User: The target is an SCP2 domain-containing protein: MGFFKDCSEIDKYIGGVFRDAGDHPQSGPKFRAANIVMRVVYTNPDCELTVALRDDFRVVCGPSNLTPDVTMTMPADVADQFWRGNYNLTIGLAKGQVKAKGPIGKILRLIPLTKPLFGSYREKIAEKDREQSRGGLTR

The starting antibody Fv is: VH: QVQLQESGPGLVKPSETLSLTCTVSGGFIDGRYWSWIRQPPGKGLEWIGYIDYGGDTKYNPSLRSRVTISVDTSKNQFSLKLSSVTAADTAVYYCARFYRYSRGSPQILLIWGQGTMVTVSS VL: DIQMTQSPSSLSASVGDRVTITCQASQDIRNNLNWYQQKPGKAPKLLIYDASGLYTGVPSRFSGSGSGTDFTFTISSLQPEDIATYYCQQDYSTPPTFGLGTKVDIK

In silico complex, binder last:
């Protein structure tokens, strides 16, 4: 069973850190300057987020009329580990755990820009970590 | 480019409610953090409060009993209501978009509106 | 509330001078301090975040330093367009609070 219960949790935590990225004082301007639309398709559970890395920065959960330039596919647990700072996305792509279509080089250039956001994600997810620990005691 | 524009009455009578709207253009209001700040004439800046895209609010304790901040995503706007105003509420009112680090209540005020002067006078 | 004490309240300097403004917090705020420029009749504009981070598009003559309770803002070579009031702001705790400002003029 995966870490996230459903798409609503993915949107809350993973979507949340993407929304924060758009205005991050160090990385935000560079994310918006990429001028691409990225779709991430998650499995276990099934979910998709569409991120417009543009001046009109936006995150959409579920169906979207935005046409992606890059589409990535990964297990939701991989996304969690990435935003915790515990996952090498380049290695994951090489090993096929993460799949991508389109100009992936544009995404790879953005990876260093995500590092300042790892602390923010860990703090967002901390409440769920505490709930998991309490729930694990009764399983 | 994202731009913020305050609008509302420039004159409000004592004891009435000050009501302002901030219209966002060049971007979307949902997914972001929005704040109101005011500046009395010739004086410093005072934070009023914020609203996040989920509708959660936080207000300055000095104003909390009189402040309501709300968002209307369909109009790409957020608003301020300040009730029971007095002459002390005369100020330039600014809306702003801010960045919040997750721990505590950090606010880096990235983009400010032009400001609108509100005078409280009978 | 955390009180922010700015010094001086005003100053005059010549074009090309180094200008230094200080800000003292009433308690430890780590590096949670931002600096804003407000030109006459205009809204404030972010210059420095997290005590020392230069915001995108801001000229490199502006800088910030410090941590804890004592912070410094510097203009390395004052320009005519730098006439403004400068504010520090803590964002360590709610409510975020501002210094009273330092008015900078050209002689």
């Amino acid at each position: 069973m995966g870490f996230f219960k459903d798409c609503s949790e993915i949107d809350k935590y993973i979507g949340g850190v993407f929304r924060d990225a758009g205005d991050h004082p160090q990385s935000g301007p560079k994310f918006r300057a990429a001028n691409i639309v990225m779709r991430v398709v998650y499995t276990n559970p099934d979910c998709e987020l569409t991120v417009a890395l543009r001046d009109d920065f936006r995150v959409v959960c579920g169906p979207s009329n935005l046409t992606p330039d890059v589409t990535m596919t990964m297990p939701a647990d991989v996304a969690d580990q990435f935003w915790r700072g515990n996952y090498n996305l380049t290695i994951g792509l090489a090993k096929g755990q993460v799949k991508a279509k389109g100009p992936i080089g544009k995404i790879l250039r953005l990876i260093p820009l995500t590092k300042p956001l790892f602390g923010s994600y860990r703090e967002k997810i901390a409440e769920k970590d505490r709930e998991q620990s309490r729930g694990g005691l009764t399983r | 480019q994202v731009q913020l524009q305050e609008s509302g009455p420039g004159l409000v009578k004592p004891s009435e409610t000050l009501s302002l709207t901030c219209t966002v253009s060049g971007g979307f209001i949902d997914g972001r953090y929005w704040s109101w700040i005011r500046q009395p004439p010739g004086k410093g800046l005072e934070w009023i409060g914020y609203i996040d895209y989920g509708g959660d609010t936080k207000y300055n304790p000095s104003l909390r009993s009189r402040v309501t901040i709300s968002v209307d995503t369909s109009k790409n706007q957020f608003s301020l209501k300040l009730s029971s105003v007095t002459a002390a509420d005369t100020a330039v009112y600014y809306c702003a978009r801010f960045y919040r680090y997750s721990r505590g209540s950090p606010q880096i005020l990235l983009i400010w509106g032009q400001g609108t002067m509100v005078t409280v006078s009978s | 509330d955390i009180q922010m004490t700015q010094s001086p309240s005003s100053l005059s300097a010549s074009v090309g001078d180094r200008v230094t403004i200080t800000c003292q917090a009433s308690q430890d705020i780590r590096n949670n301090l931002n600096w804003y420029q407000q030109k006459p009749g205009k809204a404030p504009k972010l210059l420095i975040y997290d005590a020392s981070g230069l915001y995108t598009g801001v000229p490199s003559r502006f800088s910030g330093s410090g941590s804890g309770t004592d912070f410094t803002f510097t203009i390395s070579s004052l320009q005519p367009e730098d006439i403004a009031t400068y504010y520090c702001q803590q964002d360590y705790s709610t409510p975020p609070t501002f210094g009273l400002g330092t008015k900078v003029d050209i002689k």

Where do they meet?

Reply: On a largely helical patch with adjoining loops. Numbering sequentially along each chain, heavy Arg32, Arg97, Tyr99 and Leu110 surround target Asp23, while the light chain covers target Pro25, Gln26 and Pro29. None of these antibodies has been made or tested; structures and binding effects alike are predicted.

User: Should I order the candidate with heavy R32N, heavy S102P and light T56I?

Reply: Heavy Arg32 forms a salt bridge with target Asp23 and a hydrogen bond to the target Phe57 backbone. Heavy Ser102 bonds to the target Ser120 backbone, and light Thr56 rests on target Pro29. Predicted binding is far worse, so the starting design remains the incumbent. No reliable arrangement emerges; lost polar contacts may contribute, but no mutation can be singled out.

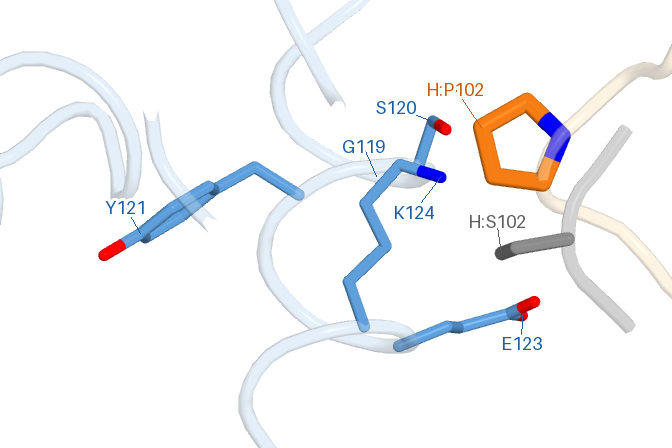
Heavy S102P overlaid on the incumbent's pose near target Ser120 and Glu123, with the old side chain gray, the new orange and target residues blue. Only one of the repeated predictions is pictured each time, with dashes for its possible hydrogen bonds; the discussion ignores those that don't recur across predictions.

User: What do heavy G26N, F28L and Y33M mean for target engagement?

Reply: Heavy Phe28 lies against target Asp56 and Arg58. Heavy Gly26 grazes target Asp55 and Asp56, and heavy Tyr33 grazes target Asp20 and Lys124. Engagement is predicted to be much weaker, with no dependable placement. Removing aromatic rings or a flexible glycine could reshape CDR-H1.

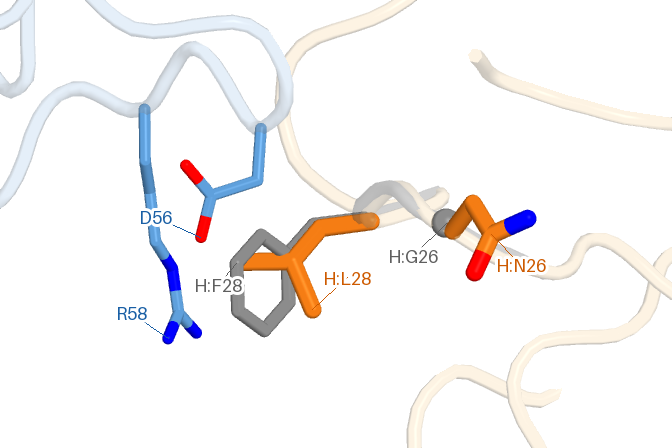
Heavy F28L and G26N overlaid on the incumbent's pose, beside target Asp56 and Arg58.

User: What happens to affinity with heavy Y99M, heavy L110Y and light Y49V?

Reply: Heavy Tyr99 spans target Asp20, Asp23, His24 and Pro25; heavy Leu110 meets target Asp23; light Tyr49 covers target Pro25 and Gln26. Predicted affinity falls sharply. The new contacts are uncertain, but these combined shape changes plausibly spoil the central packing.

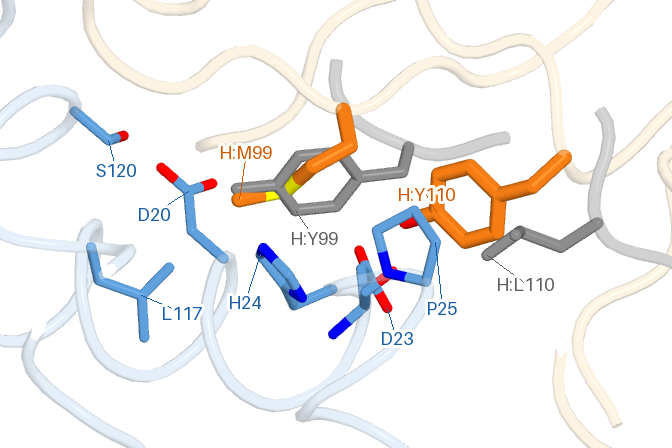
Heavy Y99M and L110Y with target Asp20, Asp23, His24 and Pro25.

User: What's the verdict on heavy R32K, Y53K and S102A?

Reply: Heavy Arg32 holds target Asp23 and Phe57, heavy Tyr53 leans on target Arg19, and heavy Ser102 bonds to target Ser120. The prediction is unfavorable: much weaker binding, without a settled pose. Lysine lacks arginine's hydrogen-bonding geometry and alanine has no hydroxyl, though the cause is unresolved.

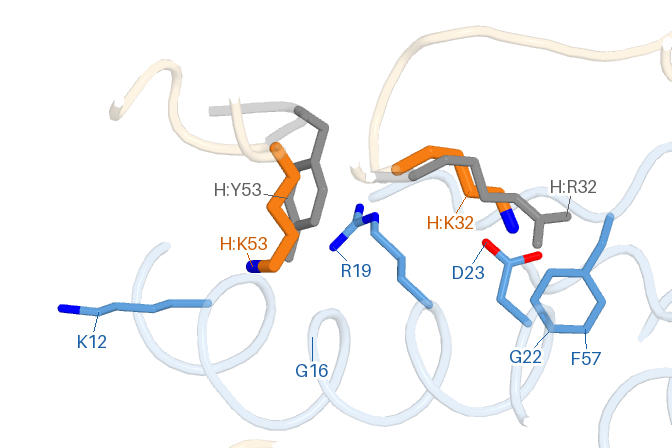
Heavy R32K and Y53K with target Arg19, Asp23 and Phe57.

User: Does light Y49L alone bind better or worse than the incumbent?

Reply: This framework tyrosine sits against target Pro25 and Gln26. Modelled binding is far worse, and the candidate cannot be placed reliably. Aromatic rings stack well on proline, so leucine's hydrophobicity is probably no substitute for a flat face.

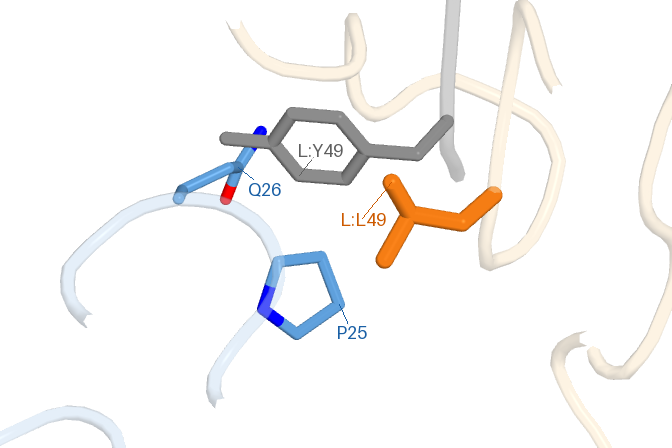
Light Y49L with target Pro25 and Gln26.

User: Predict engagement for heavy F28Y and Y53R.

Reply: Heavy Phe28 contacts target Asp56 and Arg58, and heavy Tyr53 contacts target Arg19. Predicted engagement is stronger, making this the incumbent. Heavy Arg53 still lies along target Arg19 and adds a salt bridge to target Asp20. Heavy Tyr28 rests on target Arg58, while heavy Arg32 loses its packing against target Phe57. The new charge pair may explain the gain, but neither mutation appears alone.

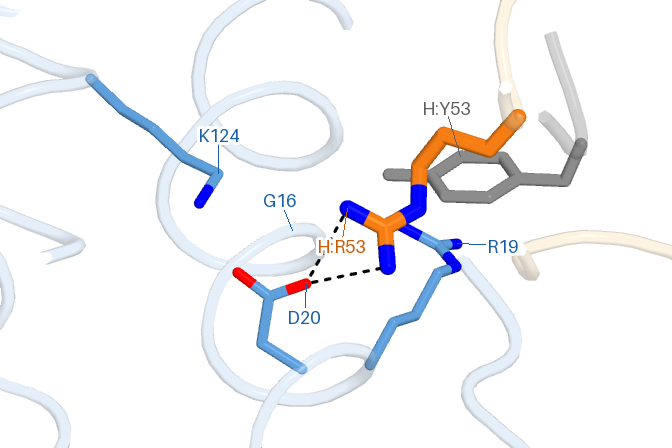
Heavy Y53R with target Arg19 and Asp20.

User: How does affinity respond to heavy R32E and S102N?

Reply: Heavy Arg32 pairs with target Asp23 and bonds to target Phe57; heavy Ser102 now bonds to target Ser120 and Glu123. Computed affinity falls steeply, leaving no trustworthy pose. Glutamate may be repelled by target Asp23, although asparagine could also fit poorly.

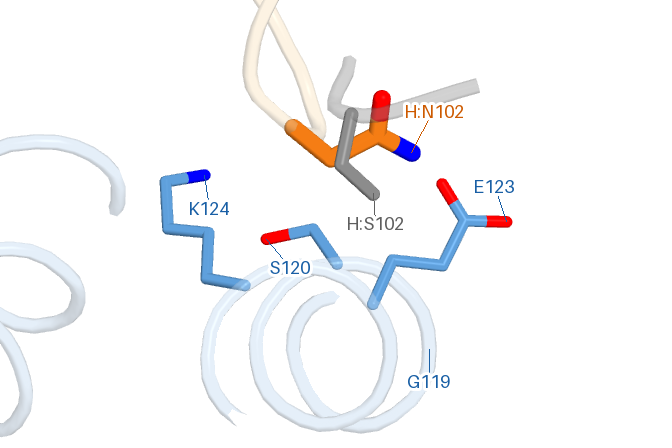
Heavy S102N overlaid on the incumbent's pose, near target Ser120 and Glu123.

User: Your verdict on heavy S102P, heavy L109F and light D91A?

Reply: Heavy Ser102 has those same hydrogen bonds; the other residues lack steady target contact. Favorable: binding is predicted to strengthen, and all three mutations carry forward. Heavy Pro102 sits against target Ser120 and Glu123 without the bonds, and heavy Ile108 now reaches target Pro25. Heavy Phe109 and light Ala91 make no lasting contact, so a reshaped CDR-H3 is plausible. Evidently S102P, shared with the first candidate, is tolerable in this setting.

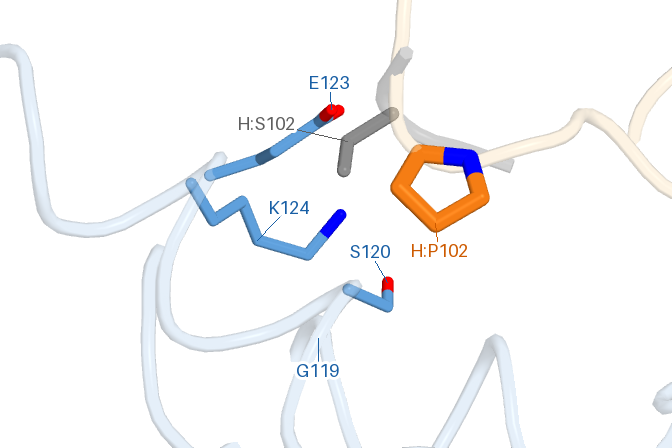
Heavy S102P with target Ser120 and Glu123.

User: Is heavy D30S, G31V and R32K a combination to order?

Reply: Heavy Asp30 pairs with target Arg58, heavy Gly31 brushes target Arg19, and heavy Arg32 holds target Asp23 and Phe57. Expected binding is far worse, with no clear docking arrangement. Valine might strain the loop, or lysine might suit target Asp23 poorly; both R32K candidates fare badly, but both carry other mutations.

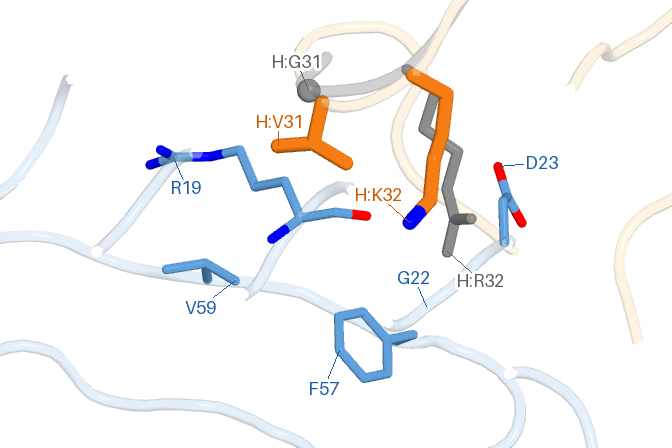
Heavy R32K and G31V overlaid on the incumbent's pose, near target Arg19, Asp23 and Phe57.

User: What does heavy R32H alone do to engagement?

Reply: The arginine supplies a salt bridge to target Asp23 and a bond to the target Phe57 backbone. Modelled engagement is stronger, and this becomes the incumbent. Heavy His32 hydrogen-bonds to target Asp23. The heavy Val2 backbone gains a bond to target Asp55, and heavy Arg53 bonds to the target Arg19 backbone, while heavy Asp30 loses its bridge to target Arg58. The compact ring may let the antibody settle differently while still satisfying the aspartate.

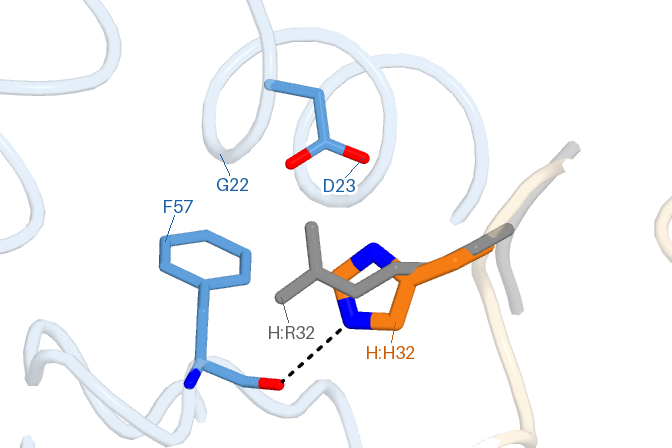
Heavy R32H with target Gly22, Asp23 and Phe57.

User: What happens to affinity with heavy G104T?

Reply: This CDR-H3 glycine has no persistent target contact. Predicted affinity holds about steady, so the incumbent stays. Threonine finds no partner on the target either, which probably explains it.

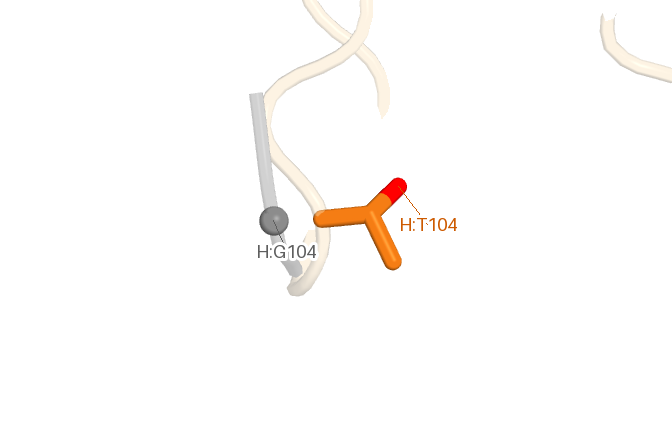
Heavy G104T, with no target residue close enough to draw.

User: And the verdict on heavy G54D and D56K?

Reply: Neither CDR-H2 residue consistently touches the target. Indifferent: no real change is predicted, and neither mutation is kept. The replacements also lack steady contact. Heavy Arg53 switches its bond from the backbone of target Arg19 to that of target Gly16, apparently an even trade.

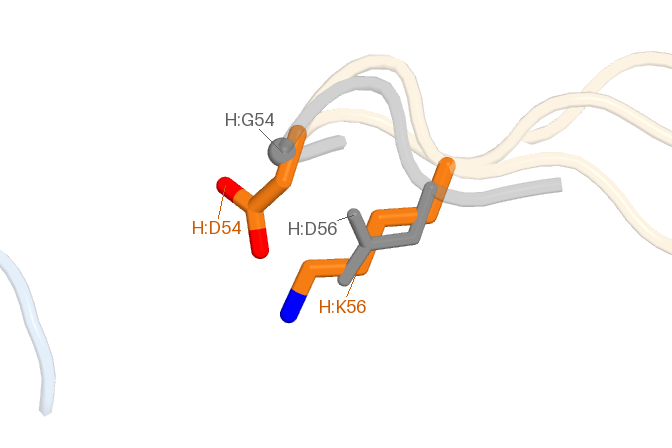
Heavy G54D and D56K, with no target residue near enough to show.

User: Would heavy L110K bind better or worse?

Reply: Heavy Leu110 presses against target Asp23. Predicted binding is far worse, with no convincing pose. Lysine beside aspartate sounds attractive, but heavy Arg97 already pairs with it, so another positive charge may be costly to bury.

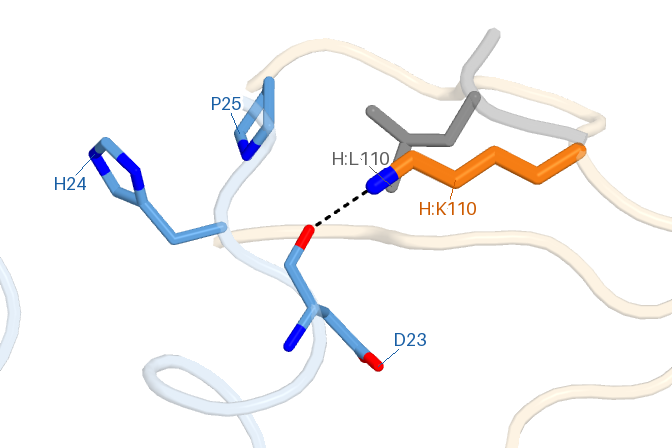
Heavy L110K with target Asp23, His24 and Pro25.

User: Predict engagement for heavy Y101R.

Reply: Heavy Tyr101 only skims target Pro25. Computed engagement is essentially unchanged, and the incumbent stands. Arginine makes no steady contact, suggesting this side chain contributes little.

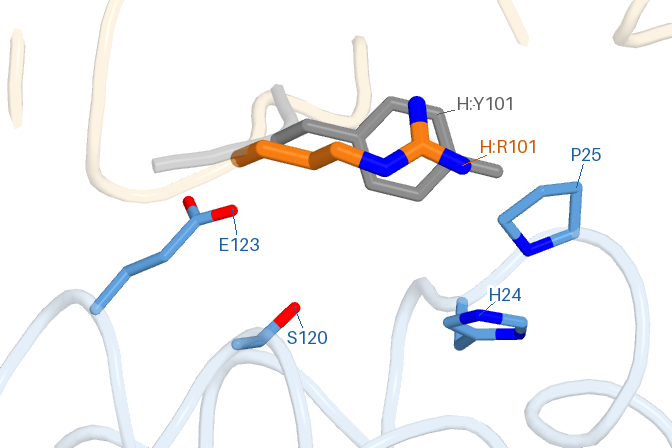
Heavy Y101R with target His24, Pro25, Ser120 and Glu123.

User: Which design is best overall?

Reply: The one with heavy F28Y, R32H, Y53R, S102P and L109F plus light D91A, predicted to bind far better than the start: VH: QVQLQESGPGLVKPSETLSLTCTVSGGYIDGHYWSWIRQPPGKGLEWIGYIDRGGDTKYNPSLRSRVTISVDTSKNQFSLKLSSVTAADTAVYYCARFYRYPRGSPQIFLIWGQGTMVTVSS VL: DIQMTQSPSSLSASVGDRVTITCQASQDIRNNLNWYQQKPGKAPKLLIYDASGLYTGVPSRFSGSGSGTDFTFTISSLQPEDIATYYCQQAYSTPPTFGLGTKVDIK

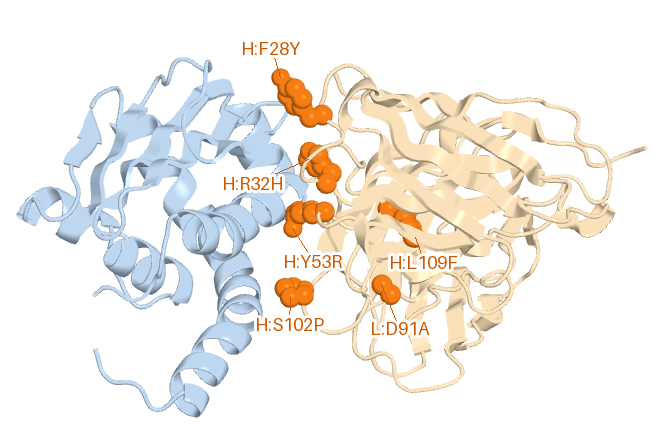
The final complex, with the target pale blue, the antibody pale orange and the mutated side chains as orange spheres.

User: What does this target want from a binder?

Reply: The predictions favor surrounding target Asp23 with a positive charge at heavy Arg97, a compact hydrogen-bonding ring at heavy His32, and packing from heavy Tyr99 and Leu110. Target Pro25 suits aromatic and nonpolar cover from light Tyr49 and Tyr55 and heavy Ile108. At the edges, heavy Arg53 pairs with target Asp20, heavy Tyr28 covers target Asp56 and Arg58, and heavy Pro102 meets target Ser120 and Glu123, though these mutations are supported only in combinations.

The predictions argue against lysine at heavy 110 and leucine at light 49, and more tentatively against asparagine, lysine or glutamate at heavy 32. The mutations at heavy 54, 56, 101 and 104, which have little target contact, offer no real predicted gain.